# Antibody side-chain swaps against FliW

The target is flagellar assembly factor FliW from Clostridium botulinum: MKLNTKYHGCIEYEEKDVIYFQKGIPGFEELNKFIIFPVEDNEVFLVFHSIENEDIGIIVTSPFNIENNYEIQLEEEQITNLKLQDEKDALVLNTVTLDSDIDKITVNLRAPIIINIKEKIGEQIIINSDKYKVKHSLFKEEA

The starting antibody Fv, numbered sequentially along each chain, is: VH: QVQLVQSGAEVKKPGASVKVSCKAFGYTSNFVYMHWVRQAPGQGLEWVGWIYLGSSITNYAQKFQGRVTMTRDTSISTAYMELSRLRSDDTAVYYCARGDGFPPAFDIWGQGTMVTVSS VL: DIQMTQSPSSVSASVGDRVTIACRASESVFFFLNWYQQRPGKAPQLLIYAAKRLASGVPSRFSGSGSGTDFTLTINSLQPEDFATYYCQQFFITPHTFGGGTKLEIK

Backbone model:
Amino acid sequence: MKLNTKYHGCIEYEEKDVIYFQKGIPGFEELNKFIIFPVEDNEVFLVFHSIENEDIGIIVTSPFNIENNYEIQLEEEQITNLKLQDEKDALVLNTVTLDSDIDKITVNLRAPIIINIKEKIGEQIIINSDKYKVKHSLFKEEA
Amino acid sequence: QVQLVQSGAEVKKPGASVKVSCKAFGYTSNFVYMHWVRQAPGQGLEWVGWIYLGSSITNYAQKFQGRVTMTRDTSISTAYMELSRLRSDDTAVYYCARGDGFPPAFDIWGQGTMVTVSS
Amino acid sequence: DIQMTQSPSSVSASVGDRVTIACRASESVFFFLNWYQQRPGKAPQLLIYAAKRLASGVPSRFSGSGSGTDFTLTINSLQPEDFATYYCQQFFITPHTFGGGTKLEIK
């Protein structure tokens, strides 16, 4: 199967690579099927892309390389909905806002995307805490 | 936990091709990269390229572009690296290495495959 | 390509000594710097990732520091099993280049 993306070229994928988001994601609740693929030349960033809308691809990264003690407390309903049986089955990705100035690139630590890599299902959740920022600088160390 | 097992040593003549396999055992995910790294006798480590197991997207070091092909067969949890038009300076141990990208590191390595290219 | 310069190329030290190994990148790799240990005849093993984070099962006598272009691996109180070659690797952008290696010999 092929996806013609607006910014990342033509991407080949298989049905087993598709991740199902029953609720969609905030702002795109109608989009239920996504794939993940690398950004060219840089494994820090991945593209989280709809297969239902060629214009909708979101840059994501792992929070654990940025915030060593990043903590997510999932509610019992979320654990059940994601069918999570083991912590190792969860892939955590956070959305990135790019900028031509590398110092202005931010990651949203308040709204992780949680994926059950076994079941190929996911959900974007909101962390109900002021501990984490929506706009956390990615490459700029905080003193 | 996850273990990578590579195919056996190969002896090749210049101009031939070699295809090395790397099979994963244990729990694994297709949201990871399989990297290939080589080490000539008595020398350091050299990155060859990667294949993303989720979609077969590849990235090769410029030095190998046009001579290397990386593929995968997810039904048998196996990645392959094929190097064509072999030269004597391709003599090396070839490793497969996995990073899940999070952390961005090689935490699981195959045992290595010795490829010897001699006339 | 980002060149990784590693120094010294070899070091000889005694059990119980403290050793430091330097790694310099030709341009910033931020904190995306790994350290590997390779014993003779063996595949490399991850020691340190993200500049300073210990891999699972790695003794606390190993530590990493640095960011940007300048990085250091420190081994406190050397043990006989630390005889090996050590490699740094940048993991920010492809190709994921390695330093030239530092061979640690125990007297």

Every structure here is predicted, and every binding outcome is inferred from those predictions rather than measured.

## VH S55L + VL R53N+F92Y

Problem: VH S55 in CDR-H2 grazes target E12. VL R53 in CDR-L2 hydrogen-bonds to target N68 and the F64 backbone, and VL F92 in CDR-L3 rests on target F139. What do these three swaps do?

Solution: The mutant ranks far better and becomes the baseline. VH L55 meets target Y13, D17 and F37. VL N53 touches target N68 without either hydrogen bond, while VL Y92 keeps target F139 and bonds through its backbone to N42. Added hydrophobic burial may help, but the swaps share the credit.

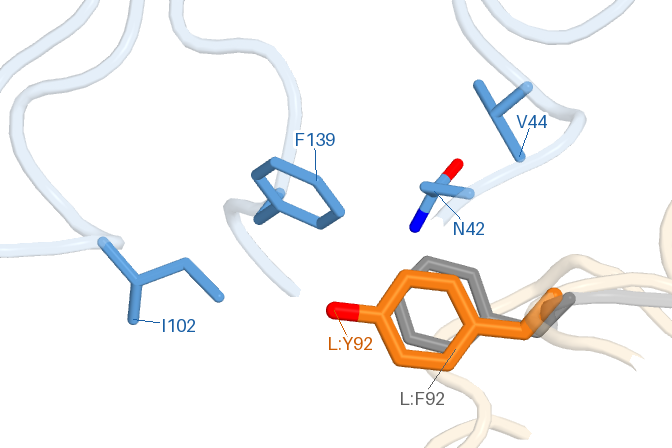
VL F92Y, with the old side chain gray, the new one orange, and target N42, V44, I102 and F139 blue. In every panel, a dashed line is a polar contact in that particular model; the text counts only contacts that most of the models share.

## VH L55S

Problem: VH L55 lies against target Y13, D17 and F37. What if it alone returns to serine?

Solution: The modelled interface deteriorates, so leucine stays. Serine makes no lasting contact, suggesting that this patch rewards a longer, nonpolar side chain.

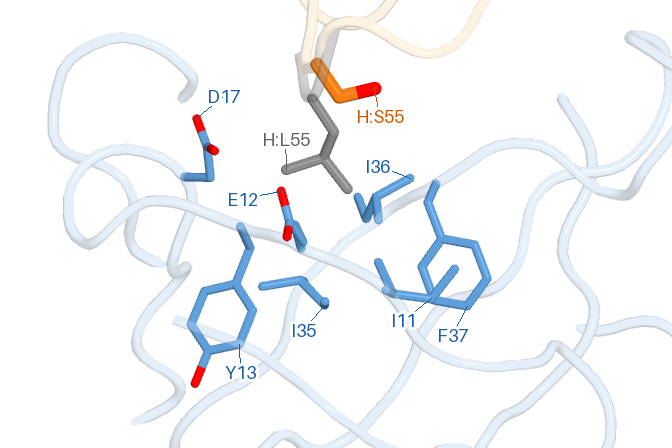
VH L55S beside target Y13, D17 and F37.

## VH F31V+G54K + VL F30M+T94N

Problem: VH F31 in CDR-H1 contacts target I19, I36, L91 and I117, and VH G54 skims target D17. VL F30 in CDR-L1 meets target I102 and F139, while VL T94 has no consistent partner. How does this mutant fare?

Solution: It ranks far worse and is dropped. The prediction cannot place the antibody reliably, so contacts offer no explanation. Removing two rings from hydrophobic patches is one possible cause.

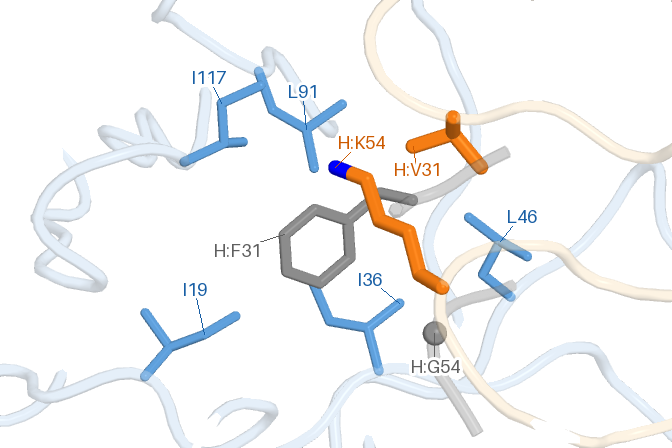
VH F31V+G54K with target I19, I36, L91 and I117.

## VH P103Q

Problem: VH P103 in CDR-H3 touches target N65. How does glutamine compare?

Solution: The swap is predicted to boost binding and joins the baseline. Glutamine only brushes target S62 and F64, but neighbouring VH F102 gains target I36 and L91. Removing proline's constraint may let the loop settle more closely.

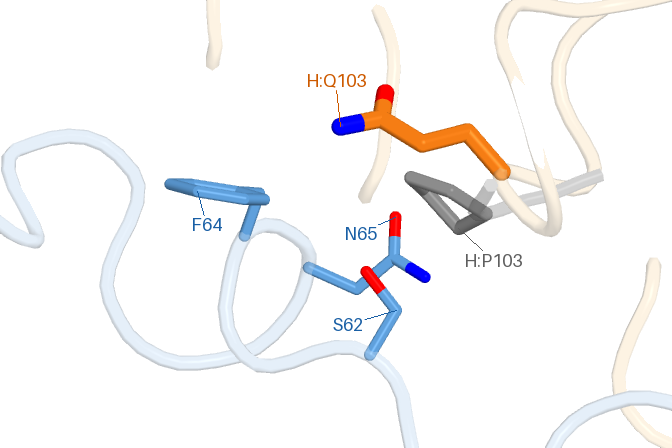
VH P103Q near target S62, F64 and N65.

## VH G101N + VL F91G+T94S+H96L

Problem: VH G101 in CDR-H3 lacks a regular contact. In CDR-L3, VL F91 touches target V44 and N65, VL T94 hydrogen-bonds to target D41, and VL H96 to target E43. What follows from changing all four?

Solution: The modelled interface improves, and all four carry forward. VH N101 reaches target L91 and bonds through its backbone to S62. VL S94 keeps a backbone bond to target D41 and adds a hydrogen bond to E43, which VL L96 also touches. VL G91 makes little contact. The new bonds may outweigh the losses, though no swap is isolated.

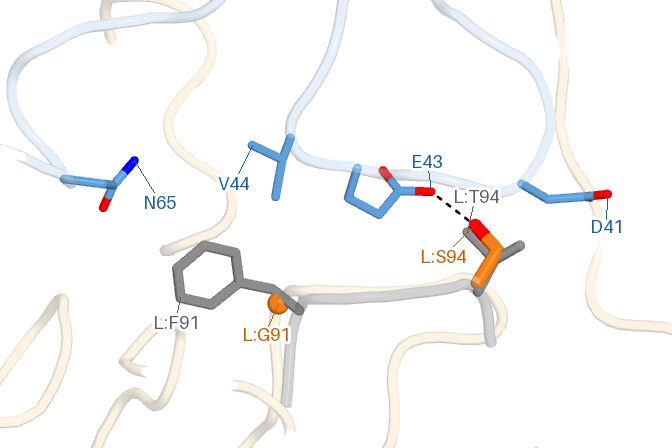
VL F91G+T94S with target D41, E43, V44 and N65.

## VH F102K+P104N + VL F30W+S94Y

Problem: VH F102 sits among target I36, L46 and L91, and VH P104 grazes target N65. VL F30 meets target I102 and F139, and VL S94 bonds to target D41 and E43. What is the combined effect?

Solution: The swaps are predicted to be very harmful and are discarded. No dependable binding arrangement emerges, leaving the cause uncertain. Lysine's charge in a hydrophobic patch is a plausible suspect.

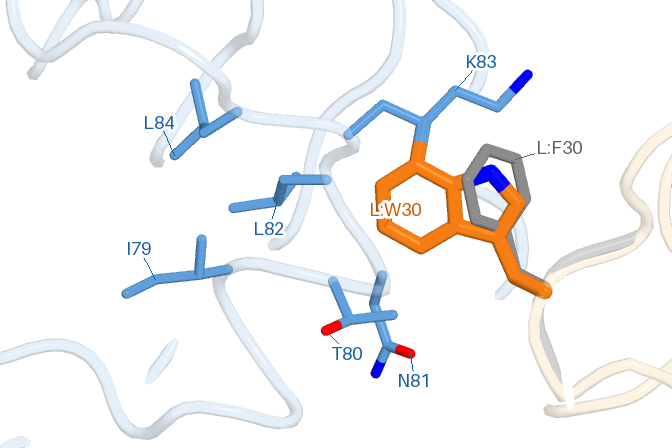
VL F30W with target I79 through L84, the baseline overlaid on the mutant's pose.

## VL F32I

Problem: VL F32 in CDR-L1 spans target V44, N65 and F139. Does its ring matter?

Solution: The swap is predicted to be harmless, and the baseline keeps phenylalanine. Isoleucine retains only target V44, while VH Q103 and P104 pick up target F64, which may compensate.

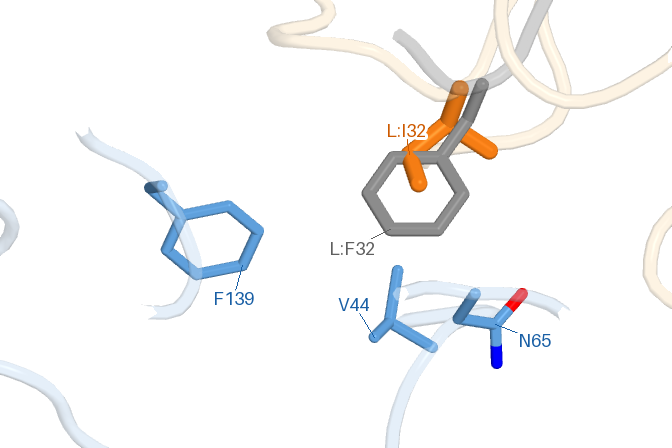
VL F32I beside target V44, N65 and F139.

## VL G91R

Problem: VL G91 lightly touches target E43 and V44. What does a positive charge do here?

Solution: The ranking hardly moves, so glycine remains. Arginine forms a salt bridge with target E43, but the cost of desolvating and ordering it may cancel the benefit.

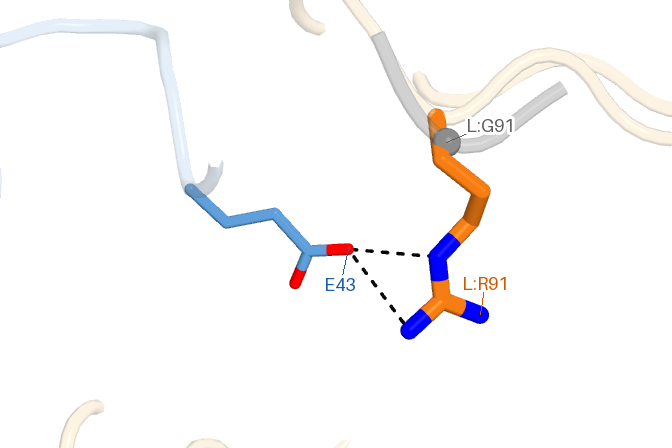
VL G91R with target E43.

## VH Y33K+N101S + VL G91F+Y92F

Problem: VH Y33 in CDR-H1 rests on target P38, and VH N101 engages target S62 and L91. VL G91 skims target E43 and V44, while VL Y92 contacts both and target F139. Where does this mutant rank?

Solution: It ranks about level, and the baseline stands. VH K33 keeps target P38 and forms a salt bridge with E43, while VH S101 loses the bond to target S62. VL F91 meets target E43, and VL F92 preserves tyrosine's contacts. Gains and losses may balance.

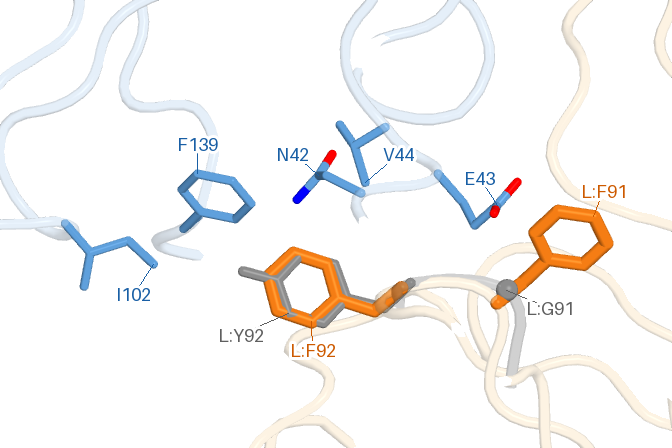
VL G91F+Y92F near target E43, V44 and F139.

## VH Y52V

Problem: VH Y52 in CDR-H2 covers target I36 and P38 and hydrogen-bonds to the I36 backbone. What happens with valine?

Solution: The swap is predicted to diminish binding sharply, so tyrosine stays. Valine holds no contact, and CDR-H1's contacts shift too. It probably lacks both the reach and the hydroxyl needed to anchor this loop.

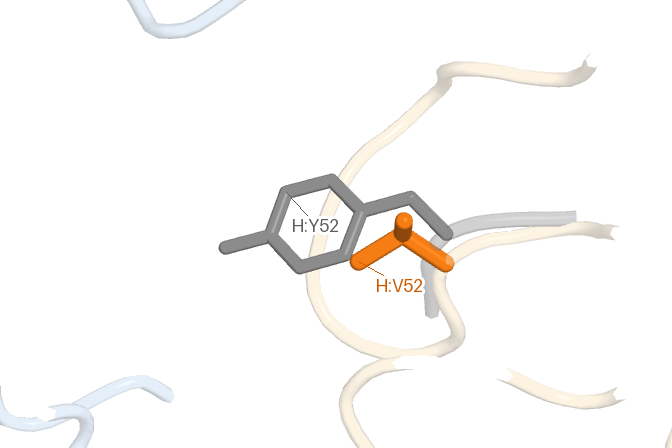
VH Y52V, with the baseline overlaid on the mutant's pose.

## VH L53I+F102L

Problem: VH L53 in CDR-H2 has no stable target partner, while VH F102 contacts target I36, L46 and L91. How do two nonpolar replacements fare?

Solution: The pair is predicted to be helpful and enters the baseline. VH I53 still lacks a partner, and VH L102 keeps target L46 and L91. VH N101 gains hydrogen bonds to target S62 and the V92 backbone. The smaller leucine may let CDR-H3 sit closer, although VH I53 could contribute indirectly.

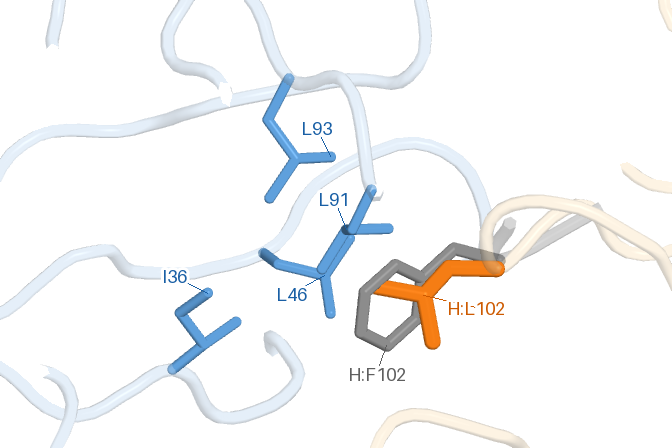
VH F102L among target I36, L46, L91 and L93.

## VH S29L+W50V + VL F32T+A50Q

Problem: VH S29 brushes target I117, and VH W50 in CDR-H2 covers target P38 and bonds to E43. VL F32 spans target V44, N65 and F139, and VL A50 in CDR-L2 meets target N65. What do these swaps bring?

Solution: The modelled interface deteriorates greatly, and none is kept. VL Q50 bonds to the target's N65 and I66 backbones, but VH L29 finds no partner, and VH V50 and VL T32 make only glancing contact. Losing two aromatic surfaces together may outweigh the new bonds.

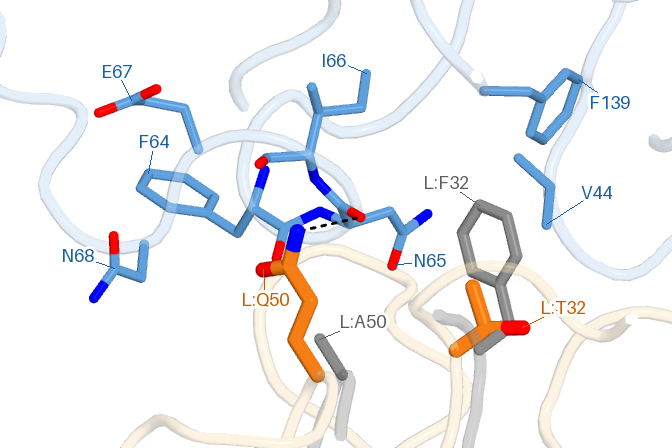
VL F32T+A50Q with target V44, N65, I66 and F139.

## VH Q103P + VL G91F+Y92F

Problem: VH Q103 now touches target S62 and hydrogen-bonds to N65. VL G91 grazes target E43 and V44, while VL Y92 contacts both and target F139. What if all three revert to their starting residues?

Solution: The mutant ranks worse and is set aside. VH P103 and VL F91 both touch target N65, and VL F92 keeps target F139 but loses V44. VH N101 loses its bonds to target S62 and V92. Proline may again constrain the loop, consistent with the single swap there.

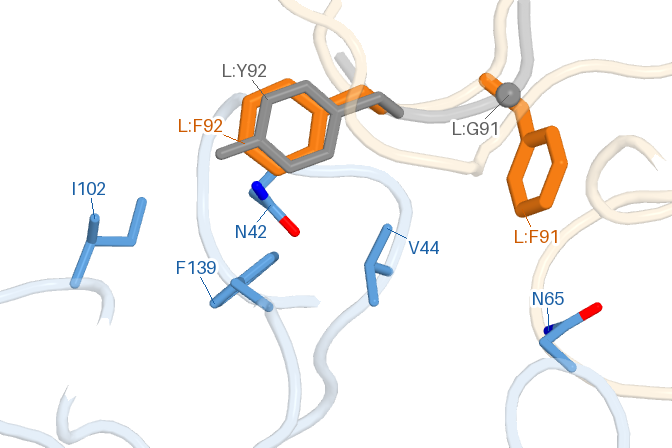
VL G91F+Y92F beside target N42, V44, N65 and F139.

## VH Y27K+G54R+L55W

Problem: VH Y27 in CDR-H1 bonds to target D89 and the K88 backbone and touches I117 and K118. VH G54 skims target K16 and D17, and VH L55 meets target Y13 and D17. What do added charge and bulk do?

Solution: Predicted binding falls steeply, so the baseline holds. VH K27 forms salt bridges with target D86 and D89, and VH R54 with target D17, but they approach target K118 and K120 respectively. VH W55 reaches target I35 and I36, while VH Y52 loses its hold on I36. Repulsion or displacement of that tyrosine could be responsible.

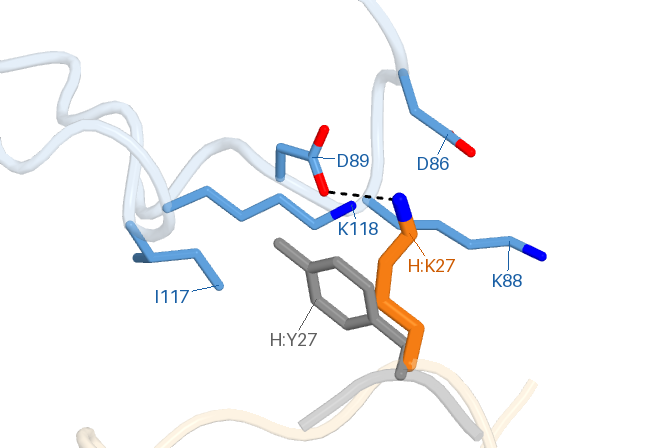
VH Y27K with target D86, K88, D89, I117 and K118.

## VH Y33L

Problem: VH Y33 now lies against target P38 and L46. How does leucine compare?

Solution: The predicted effect is neutral, and tyrosine is retained. Leucine keeps only target P38, as the earlier lysine does, suggesting that this contact needs no ring.

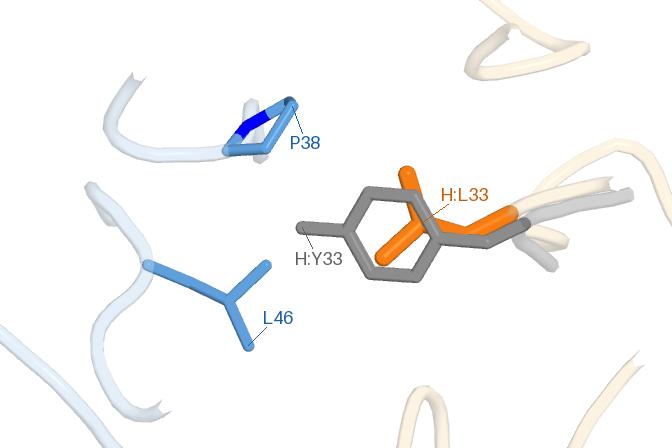
VH Y33L beside target P38 and L46.

## VH Y27L+W50F

Problem: VH Y27 hydrogen-bonds to target K88 and D89, and VH W50 bonds to target E43 while covering P38. What happens without their polar groups?

Solution: The mutant ranks about the same, leaving the baseline unchanged. VH L27 still touches target K88, D89, I117 and K118, and VH F50 meets target E43. Packing may matter more here than the hydrogen bonds.

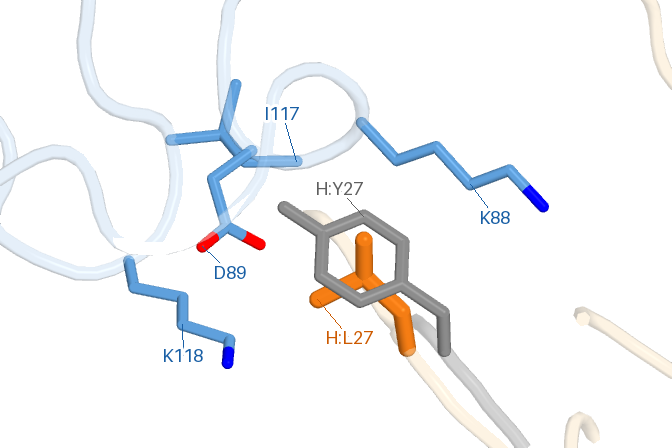
VH Y27L with target K88, D89, I117 and K118.

## What FliW wants from a binder

The best design carries VH L53I+S55L+G101N+F102L+P103Q and VL R53N+F91G+F92Y+T94S+H96L, and ranks far better than the start: VH: QVQLVQSGAEVKKPGASVKVSCKAFGYTSNFVYMHWVRQAPGQGLEWVGWIYIGLSITNYAQKFQGRVTMTRDTSISTAYMELSRLRSDDTAVYYCARGDNLQPAFDIWGQGTMVTVSS VL: DIQMTQSPSSVSASVGDRVTIACRASESVFFFLNWYQQRPGKAPQLLIYAAKNLASGVPSRFSGSGSGTDFTLTINSLQPEDFATYYCQQGYISPLTFGGGTKLEIK

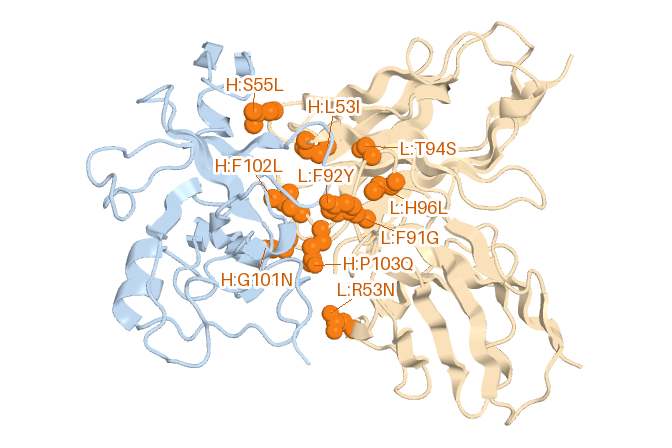
The final complex, with FliW pale blue, the antibody pale orange and side chains that differ from the start as orange spheres.

The predictions most clearly favor tyrosine at VH 52 against target I36 and P38, leucine over serine at VH 55 beside target Y13, and glutamine over proline at VH 103. Combined swaps suggest a hydrophobic residue at VH 102 for target L46 and L91, with VH N101 supplying nearby hydrogen bonds. They also support, less directly, keeping aromatic residues at VH 31, VH 50 and VL 30.

VH 27 and VH 33 tolerate leucine, VL 32 tolerates isoleucine, and VL 91 accepts glycine or arginine. The predictions argue against shortening VH Y52, putting charge into the hydrophobic patch, or replacing several interface rings with small side chains at once. No mutant that adds a salt bridge ranks above its baseline.